# Reading an antibody interface on a DUF2442 domain-containing protein

The antibody Fv studied here covers a patch of helix, strand and loop on a DUF2442 domain-containing protein. Acidic side chains cluster on this surface, beside tryptophans, histidines and small nonpolar residues.

Target sequence: MRTAVVYRTEAQKLKDEFEKANYNDAKDPQFEMCVFSDGKVAQRWLVGSGSCVWWDDIEDLYTVHIYAHPDYGTRVEWSDGKVEQL

Starting design: VH: QVQLVESGGGVVRPGRSLRLSCAASGFTLTYGKMNWVRQAPGKGLEWVAYIRLGSGKKYYRDSVKGRFTISRDDSKNTLYLQMNSLRTEDTAVYYCARDKYIDSGHGGYKYGMDVWGLGTTVTVSS VL: DIVMTQSPLSLSVTPGEPASISCRSSQSLLDSNGNSKLDWYLQKPGHSPQLLIYLESNRASGVPDRFSGSGSGTEYTLKISRVEAEDVGVYYCMQDIQRPLTFGQGTKLEIK

A model of the two together, with the target as the first chain:
């Protein structure tokens, strides 16, 4: 089992007043995730209602929230100390 | 405008090979899933294969596994389907199609195959 | 493999009247979040397929609100509240819960 904290350091700056409430600024994480031994992912949002989402494949999560948004300044900080700047 | 254009179809005898191309414009083939879906004359839709562009993982229907290879060339923004050992039952119009994803900022989900090409016809006959 | 069974296979409808197409799956299409991984596609004569409905009930961009999807688990329905001439074609349901992706056999809609 691995965990990560995910920041979108530039996303809030790109949004209008109505949308930016769904994005934290650079110092606060956007969501957390836990990757289980079978590859399933539990994602917990730290904005909005604070919902939890399951993913069968972490690549779907990366596609939706990271790869589609190269201008969001996404930083993934893994529990083993690995940091991805995407 | 987002567009997919297939090419490379033709008429060949059983046992031969063809390579289909799917040129993407208006977006880059860097992430997500790209599919090949075929339709035999007068028949329904049949999924053939997809590739996960991030990892490069590839998946095939059983009837084409070992004979067909999906791939992409990032420099040409093009998806390929290499079809070897063709059989008469492979005769179809072949479409490429893009899966779409939506991010709401506080959630997200997959959004079906939202862009399809025009198709390219493969005929396998003796 | 998940078998997708559509009914009816053919439908003839007077313009302005409603139409209903059902799709049944051999296994549940619900994911761990309770979402139904069921799409609907329309293939108009001579054209490529186009996405109508994704995740059971959500209309794709540009799809008129006379199209609606419903269902859960193994039973799904596409409804057209008032059929128009442009709705002619073959309708397919498709599951995306597991590989291989599978389509229903199609429902041909014609104008009476």
């Amino acid at each position: 089992m691995r965990t990560a904290v995910v920041y979108r350091t530039e996303a809030q700056k790109l949004k209008d007043e109505f949308e930016k409430a769904n994005y934290n600024d650079a110092k606060d994480p956007q969501f957390e995730m836990c990757v289980f031994s079978d590859g399933k992912v539990a994602q917990r949002w730290l904005v909005g209602s604070g919902s939890c989402v399951w993913w069968d494949d972490i690549e779907d999560l990366y596609t939706v929230h990271i790869y589609a948004h190269p201008d969001y300044g996404t930083r993934v900080e893994w529990s083993d100390g690995k940091v991805e700047q995407l | 405008q987002v567009q997919l254009v297939e090419s490379g179809g033709g008429v060949v005898r059983p046992g031969r090979s063809l390579r289909l191309s799917c040129a993407a414009s208006g977006f880059t083939l860097t992430y997500g899933k790209m599919n090949w879906v075929r339709q035999a004359p007068g028949k329904g839709l049949e999924w053939v294969a997809y590739i996960r562009l991030g990892s490069g993982k590839k998946y095939y229907r059983d009837s084409v596994k070992g004979r067909f290879t999906i791939s992409r060339d990032d420099s040409k923004n093009t998806l390929y389907l290499q079809m070897n050992s063709l059989r008469t039952e492979d005769t179809a119009v072949y479409y490429c199609a893009r899966d779409k994803y939506i991010d709401s900022g506080h959630g997200g989900y997959k959004y079906g195959m939202d862009v399809w090409g025009l198709g390219t016809t493969v005929t396998v006959s003796s | 493999d998940i078998v997708m069974t559509q009914s009816p296979l053919s439908l003839s409808v007077t313009p302005g009247e409603p139409a209903s197409i059902s799709c049944r799956s051999s296994q549940s299409l619900l994911d761990s979040n309770g979402n139904s991984k069921l799409d609907w596609y329309l293939q108009k004569p001579g054209h490529s397929p186009q996405l109508l409905i994704y995740l059971e009930s959500n209309r794709a961009s540009g799809v008129p609100d006379r199209f609606s999807g419903s269902g859960s688990g193994t039973e799904y329905t596409l409804k057209i509240s008032r059929v128009e001439a442009e709705d002619v074609g073959v309708y397919y349901c498709m599951q995306d819960i597991q590989r291989p992706l599978t389509f229903g056999q199609g429902t041909k809609l014609e104008i009476k």

Nothing here is measured in a laboratory: both the structures and the effects of replacements are computed. Binder residues are labelled heavy or light, with numbering running sequentially along each chain. Each candidate is made from, and compared with, the parent, meaning the best design so far.

## 1. Light N33F

Q: What does light N33F, an aromatic replacement in CDR-L1, do?

A: Computed binding goes down sharply, and the parent stays. Light Asn33 packs against target Trp54 and hydrogen-bonds to its backbone. Phenylalanine's side chain cannot make that bond, a possible cause, though this candidate has no reliable pose to inspect.

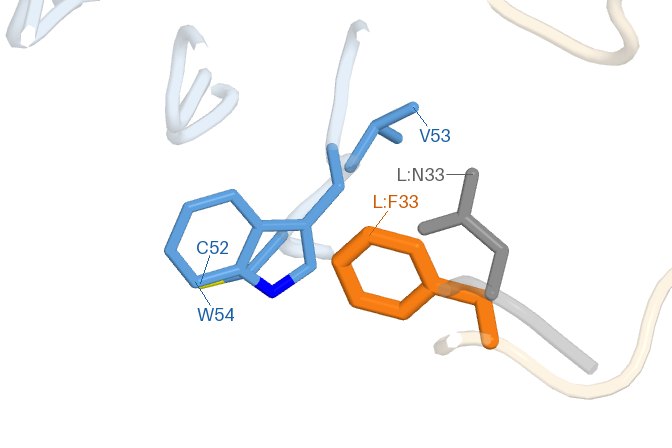
Light N33F is laid onto the parent's pose near target Cys52, Val53 and Trp54, with the old side chain gray, the new one orange and target residues blue. Here and below, any dashes link polar atoms that lie close in one sampled model; the text counts only contacts that most of the models share.

## 2. Heavy S55D

Q: How does heavy S55D fare in CDR-H2?

A: Predicted binding is weaker, so serine stays. Heavy Ser55 hydrogen-bonds to target Glu59 through both side chain and backbone. Aspartate may repel that glutamate, but its placement is uncertain.

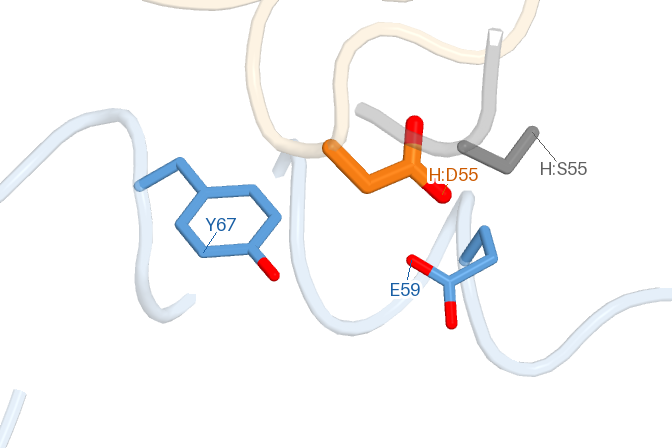
Heavy S55D is shown with target Glu59 and Tyr67.

## 3. Heavy G32R + G107T

Q: What happens when heavy G32R + G107T gives two glycines side chains?

A: The calculation disfavors the pair, and neither is kept. Heavy Gly32 in CDR-H1 grazes target Thr63, while heavy Gly107 in CDR-H3 brushes target Trp45 and His65. Larger residues might crowd the site or reshape the loops, but the pose is too doubtful to tell.

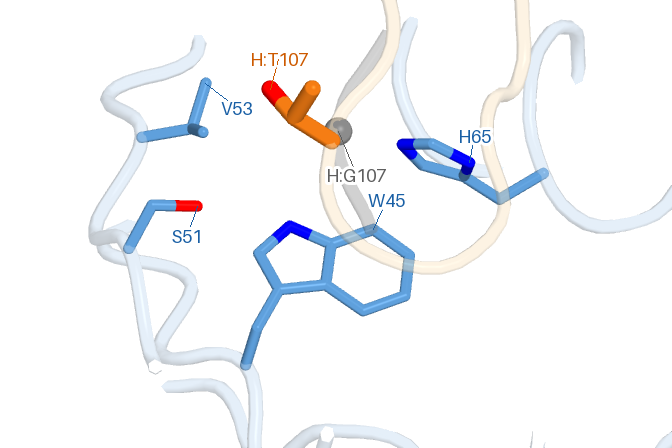
Heavy G107T appears among target Trp45, Ser51, Val53 and His65.

## 4. Light N33M

Q: Does the flexible side chain of light N33M suit CDR-L1?

A: Predicted affinity decreases, and asparagine remains. Like phenylalanine, methionine lacks an amide to bond with the backbone of target Trp54. Both results suggest that this bond matters, although neither candidate is placed with confidence.

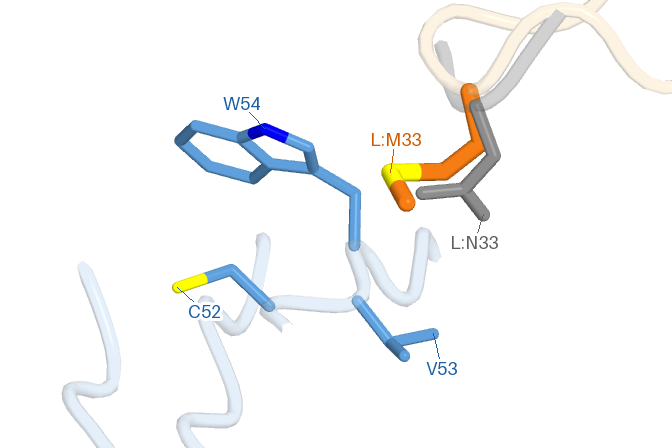
Light N33M is overlaid on the parent's pose beside target Cys52, Val53 and Trp54.

## 5. Heavy R52Y

Q: What follows when heavy R52Y trades a positive charge in CDR-H2 for a phenol ring?

A: Predicted binding is much stronger, and this candidate becomes the parent. Heavy Arg52 forms salt bridges with target Asp57 and Asp60 and rests against Glu59. Tyrosine hydrogen-bonds to both aspartates and packs against target Glu59 and Asp60. Its rigid ring may fit this acidic helix more closely while its hydroxyl preserves polar contact.

Elsewhere, light Arg99 gains a salt bridge to target Asp57, heavy Lys57 meets target Glu59, and light Asp31 approaches the like-charged target Asp56. Heavy Tyr31 loses its packing with target Thr63, and heavy Gly54 and Ser55 lose their backbone bonds to target Glu59.

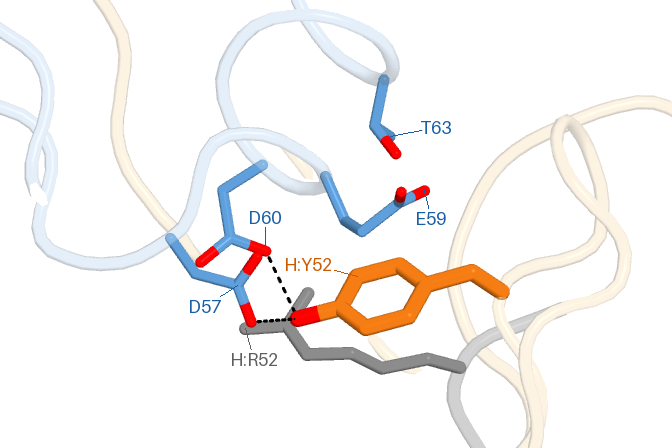
Heavy R52Y is drawn with target Asp57, Glu59, Asp60 and Thr63.

## 6. Heavy Y101R + light N33Q

Q: How does heavy Y101R + light N33Q compare with the parent?

A: Computed binding goes down steeply, and both replacements are dropped. Heavy Tyr101 in CDR-H3 hydrogen-bonds to target Asp60 and lies against Asp60, Thr63 and Val64, whereas arginine only skims the last two. Light Gln33 preserves the asparagine's contacts with target Trp54. Losing the tyrosine is thus the likelier cause, though it is not tested alone.

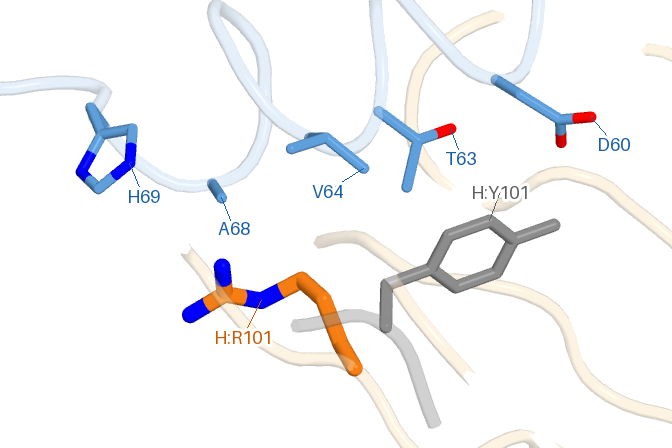
Heavy Y101R is shown near target Asp60, Thr63, Val64, Ala68 and His69.

## 7. Heavy H106I + light I97Y

Q: What comes of changing both CDR3 loops with heavy H106I + light I97Y?

A: Predicted affinity decreases, leaving the parent in place. Heavy His106 lightly touches target Ser51 and Val53, while isoleucine packs against target Val47. Either residue at light position 97 only grazes target Asp56.

Heavy Asp103 adds contacts with target His65 and His69, and heavy Lys110 gains a salt bridge to target Asp60, but light Ser32 loses a hydrogen bond to target Asp56. These mixed changes do not clearly explain the result.

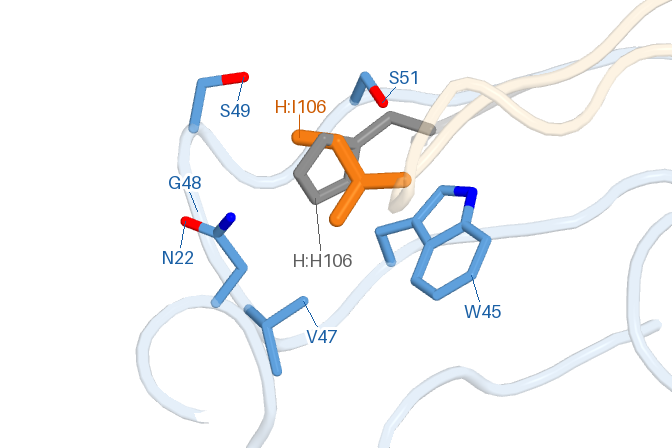
Heavy H106I appears with target residues including Asn22, Trp45, Val47 and Ser51.

## 8. Heavy S55M + K57H

Q: Which way does heavy S55M + K57H, in CDR-H2, move the prediction?

A: Computed binding goes down, so the pair is set aside. Heavy Met55 packs against target Ile58, Glu59 and Tyr62, and a backbone bond to Glu59 replaces serine's side-chain bond. Heavy His57 gives up lysine's contact with that glutamate.

Other heavy-chain contacts form, but light Ser32 loses a hydrogen bond to target Asp56 and light Arg99 loses its salt bridge to target Asp57. The added packing may not repay these polar losses.

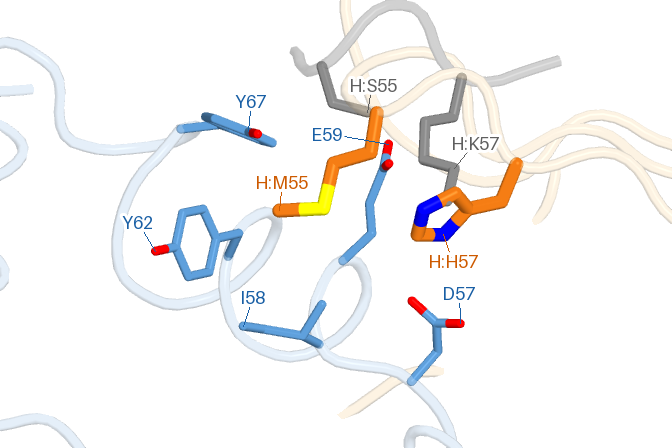
Heavy S55M + K57H is drawn beside target Asp57, Ile58, Glu59, Tyr62 and Tyr67.

## 9. Heavy Y52I + K57S

Q: What is the effect of two smaller CDR-H2 side chains, heavy Y52I + K57S?

A: The calculation strongly disfavors them, and the parent stands. Isoleucine cannot reproduce the hydrogen bonds from heavy Tyr52 to target Asp57 and Asp60, and serine may be too short to reach target Glu59 as heavy Lys57 does. Without a trustworthy pose, both explanations remain tentative.

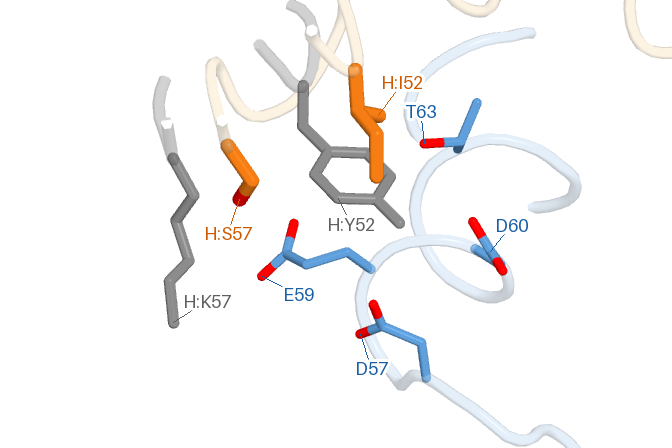
Heavy Y52I + K57S is shown with target Asp57, Glu59, Asp60 and Thr63.

## 10. Heavy Y52N

Q: How does a small polar residue fare in heavy Y52N?

A: Predicted binding is far weaker, so tyrosine stays. Heavy Asn52 hydrogen-bonds to target Glu59 and Thr63 instead of Asp57 and Asp60. New salt bridges, from heavy Lys33 to target Asp60 and heavy Asp103 to target Arg8, do not compensate. Hydrogen bonding alone seems insufficient here without tyrosine's reach and ring.

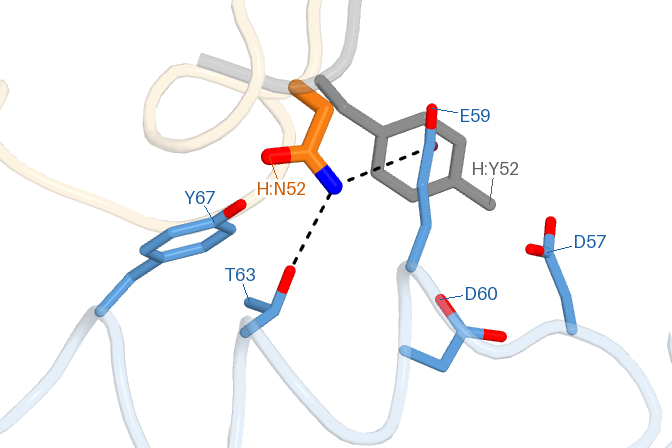
Heavy Y52N appears near target Asp57, Glu59, Asp60, Thr63 and Tyr67.

## 11. Heavy G32E + K57R

Q: What does heavy G32E + K57R do across CDR-H1 and CDR-H2?

A: Predicted affinity decreases greatly, and neither replacement is retained. In the parent, heavy Gly32 just reaches target Thr63 and heavy Lys57 leans on target Glu59. The candidate's own contacts are uncertain. Together with candidate 3, this hints that heavy position 32 tolerates large charged residues poorly, but neither candidate isolates it.

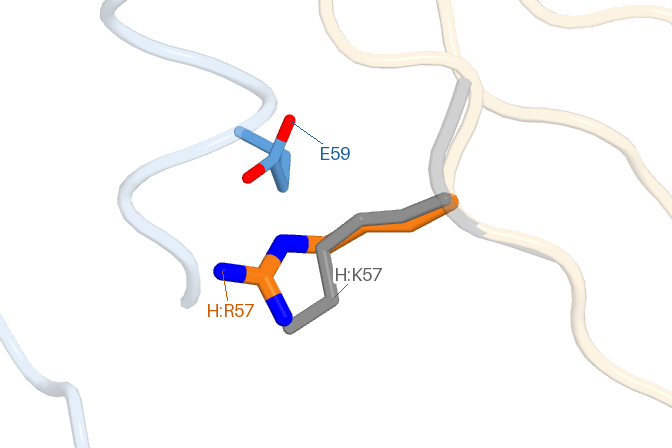
Heavy K57R is superposed on the parent's pose next to target Glu59.

## 12. Heavy D99T + D103E

Q: What happens when heavy D99T + D103E replaces two CDR-H3 aspartates?

A: Predicted affinity increases, and both replacements pass into the new parent. Heavy Glu103 keeps aspartate's packing with target Val64 and hydrogen bond to His69, and also packs against His65, perhaps through its extra methylene. Heavy His106 gains hydrogen bonds to target Ser51 and His65, and heavy Lys110 forms a salt bridge with target Asp60.

Heavy position 99 has no consistent target contact before or after. It could still influence the loop's shape, so the credit belongs to the pair.

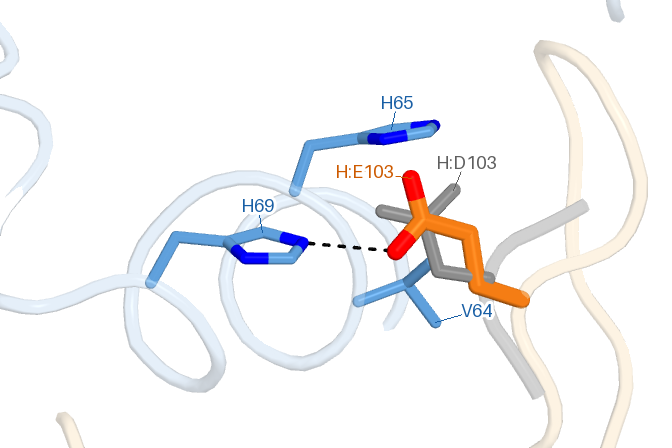
Heavy D103E is drawn with target Val64, His65 and His69.

## 13. Heavy Y52L + light S32P

Q: How do two nonpolar replacements, heavy Y52L + light S32P, fare?

A: Computed binding goes down by a wide margin, and the parent is kept. Heavy Leu52 still rests on target Glu59 but loses tyrosine's packing and hydrogen bond with Asp60. Light Pro32 still meets target Trp54 but, lacking a hydroxyl and a backbone NH, loses serine's bonds to Asp56. The salt bridge from light Arg99 to target Asp57 also disappears. Either replacement could be responsible.

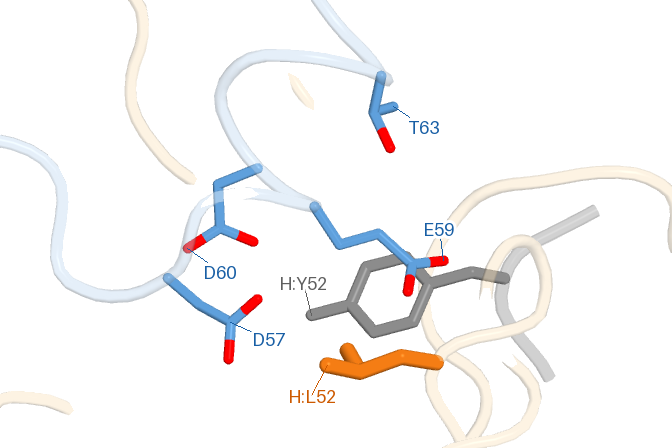
Heavy Y52L is shown beside target Asp57, Glu59, Asp60 and Thr63.

## 14. Heavy G107S

Q: Does adding a small side chain to CDR-H3 with heavy G107S matter?

A: Predicted binding is about the same, so glycine stays. Heavy Gly107 skirts target Val53, Trp55, Val64 and His65, while serine settles against Val53. There appears to be room for it, with no evident benefit.

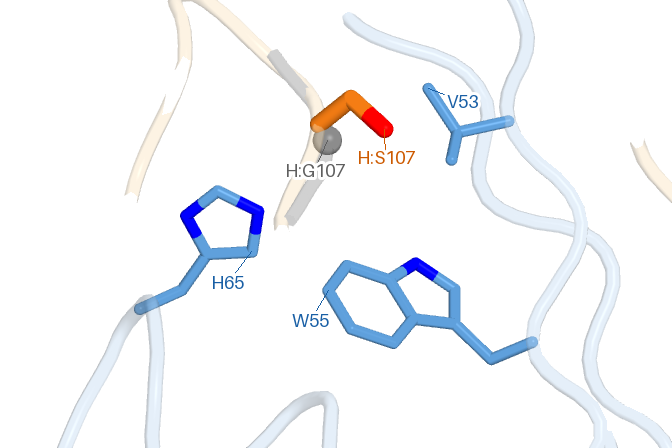
Heavy G107S appears with target Val53, Trp55 and His65.

## 15. Heavy Y31P

Q: What does proline do in CDR-H1, as heavy Y31P?

A: Computed binding is essentially unchanged, and the parent remains. Both residues pack against target Tyr67 and Ala68, and heavy Lys57 gains a salt bridge to target Glu59. This position may need only a packing surface, which either ring supplies.

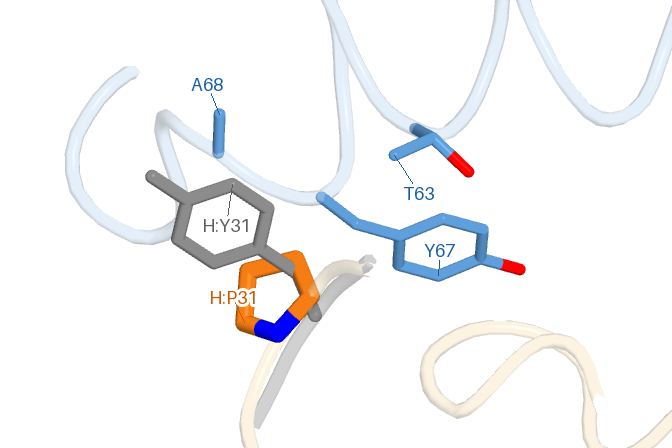
Heavy Y31P is drawn near target Thr63, Tyr67 and Ala68.

## The resulting design

Candidate 12 is the best overall. It carries heavy R52Y + D99T + D103E, and its predicted binding is much stronger than the starting design's, with a confidently modelled interface.

Final sequence: VH: QVQLVESGGGVVRPGRSLRLSCAASGFTLTYGKMNWVRQAPGKGLEWVAYIYLGSGKKYYRDSVKGRFTISRDDSKNTLYLQMNSLRTEDTAVYYCARTKYIESGHGGYKYGMDVWGLGTTVTVSS VL: DIVMTQSPLSLSVTPGEPASISCRSSQSLLDSNGNSKLDWYLQKPGHSPQLLIYLESNRASGVPDRFSGSGSGTEYTLKISRVEAEDVGVYYCMQDIQRPLTFGQGTKLEIK

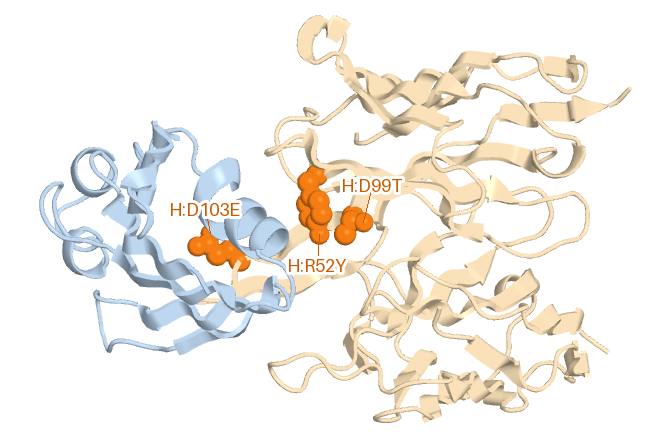
The whole final complex shows the target in pale blue and the binder in pale orange, with side chains that differ from the start as orange spheres.

## What this target wants from a binder

Against the target's acidic helix, the predictions favor tyrosines at heavy positions 52 and 101, each combining ring packing with a hydrogen bond to target Asp60. The evidence is firmest at position 52, where tyrosine far outranks even the oppositely charged arginine. Near target His65 and His69, they favor heavy Glu103 in combination with heavy Thr99.

They also favor keeping the small polar residues: light Asn33 at the backbone of target Trp54, heavy Ser55 at target Glu59 and, less certainly, light Ser32 at target Asp56. Heavy position 31 tolerates proline, and heavy position 107 tolerates serine.

The calculations argue against hydrophobic residues at light position 33, aspartate at heavy position 55, and short or aliphatic residues at heavy position 52. On evidence from paired replacements only, they also discourage arginine at heavy position 101 and large charged residues in place of heavy Gly32.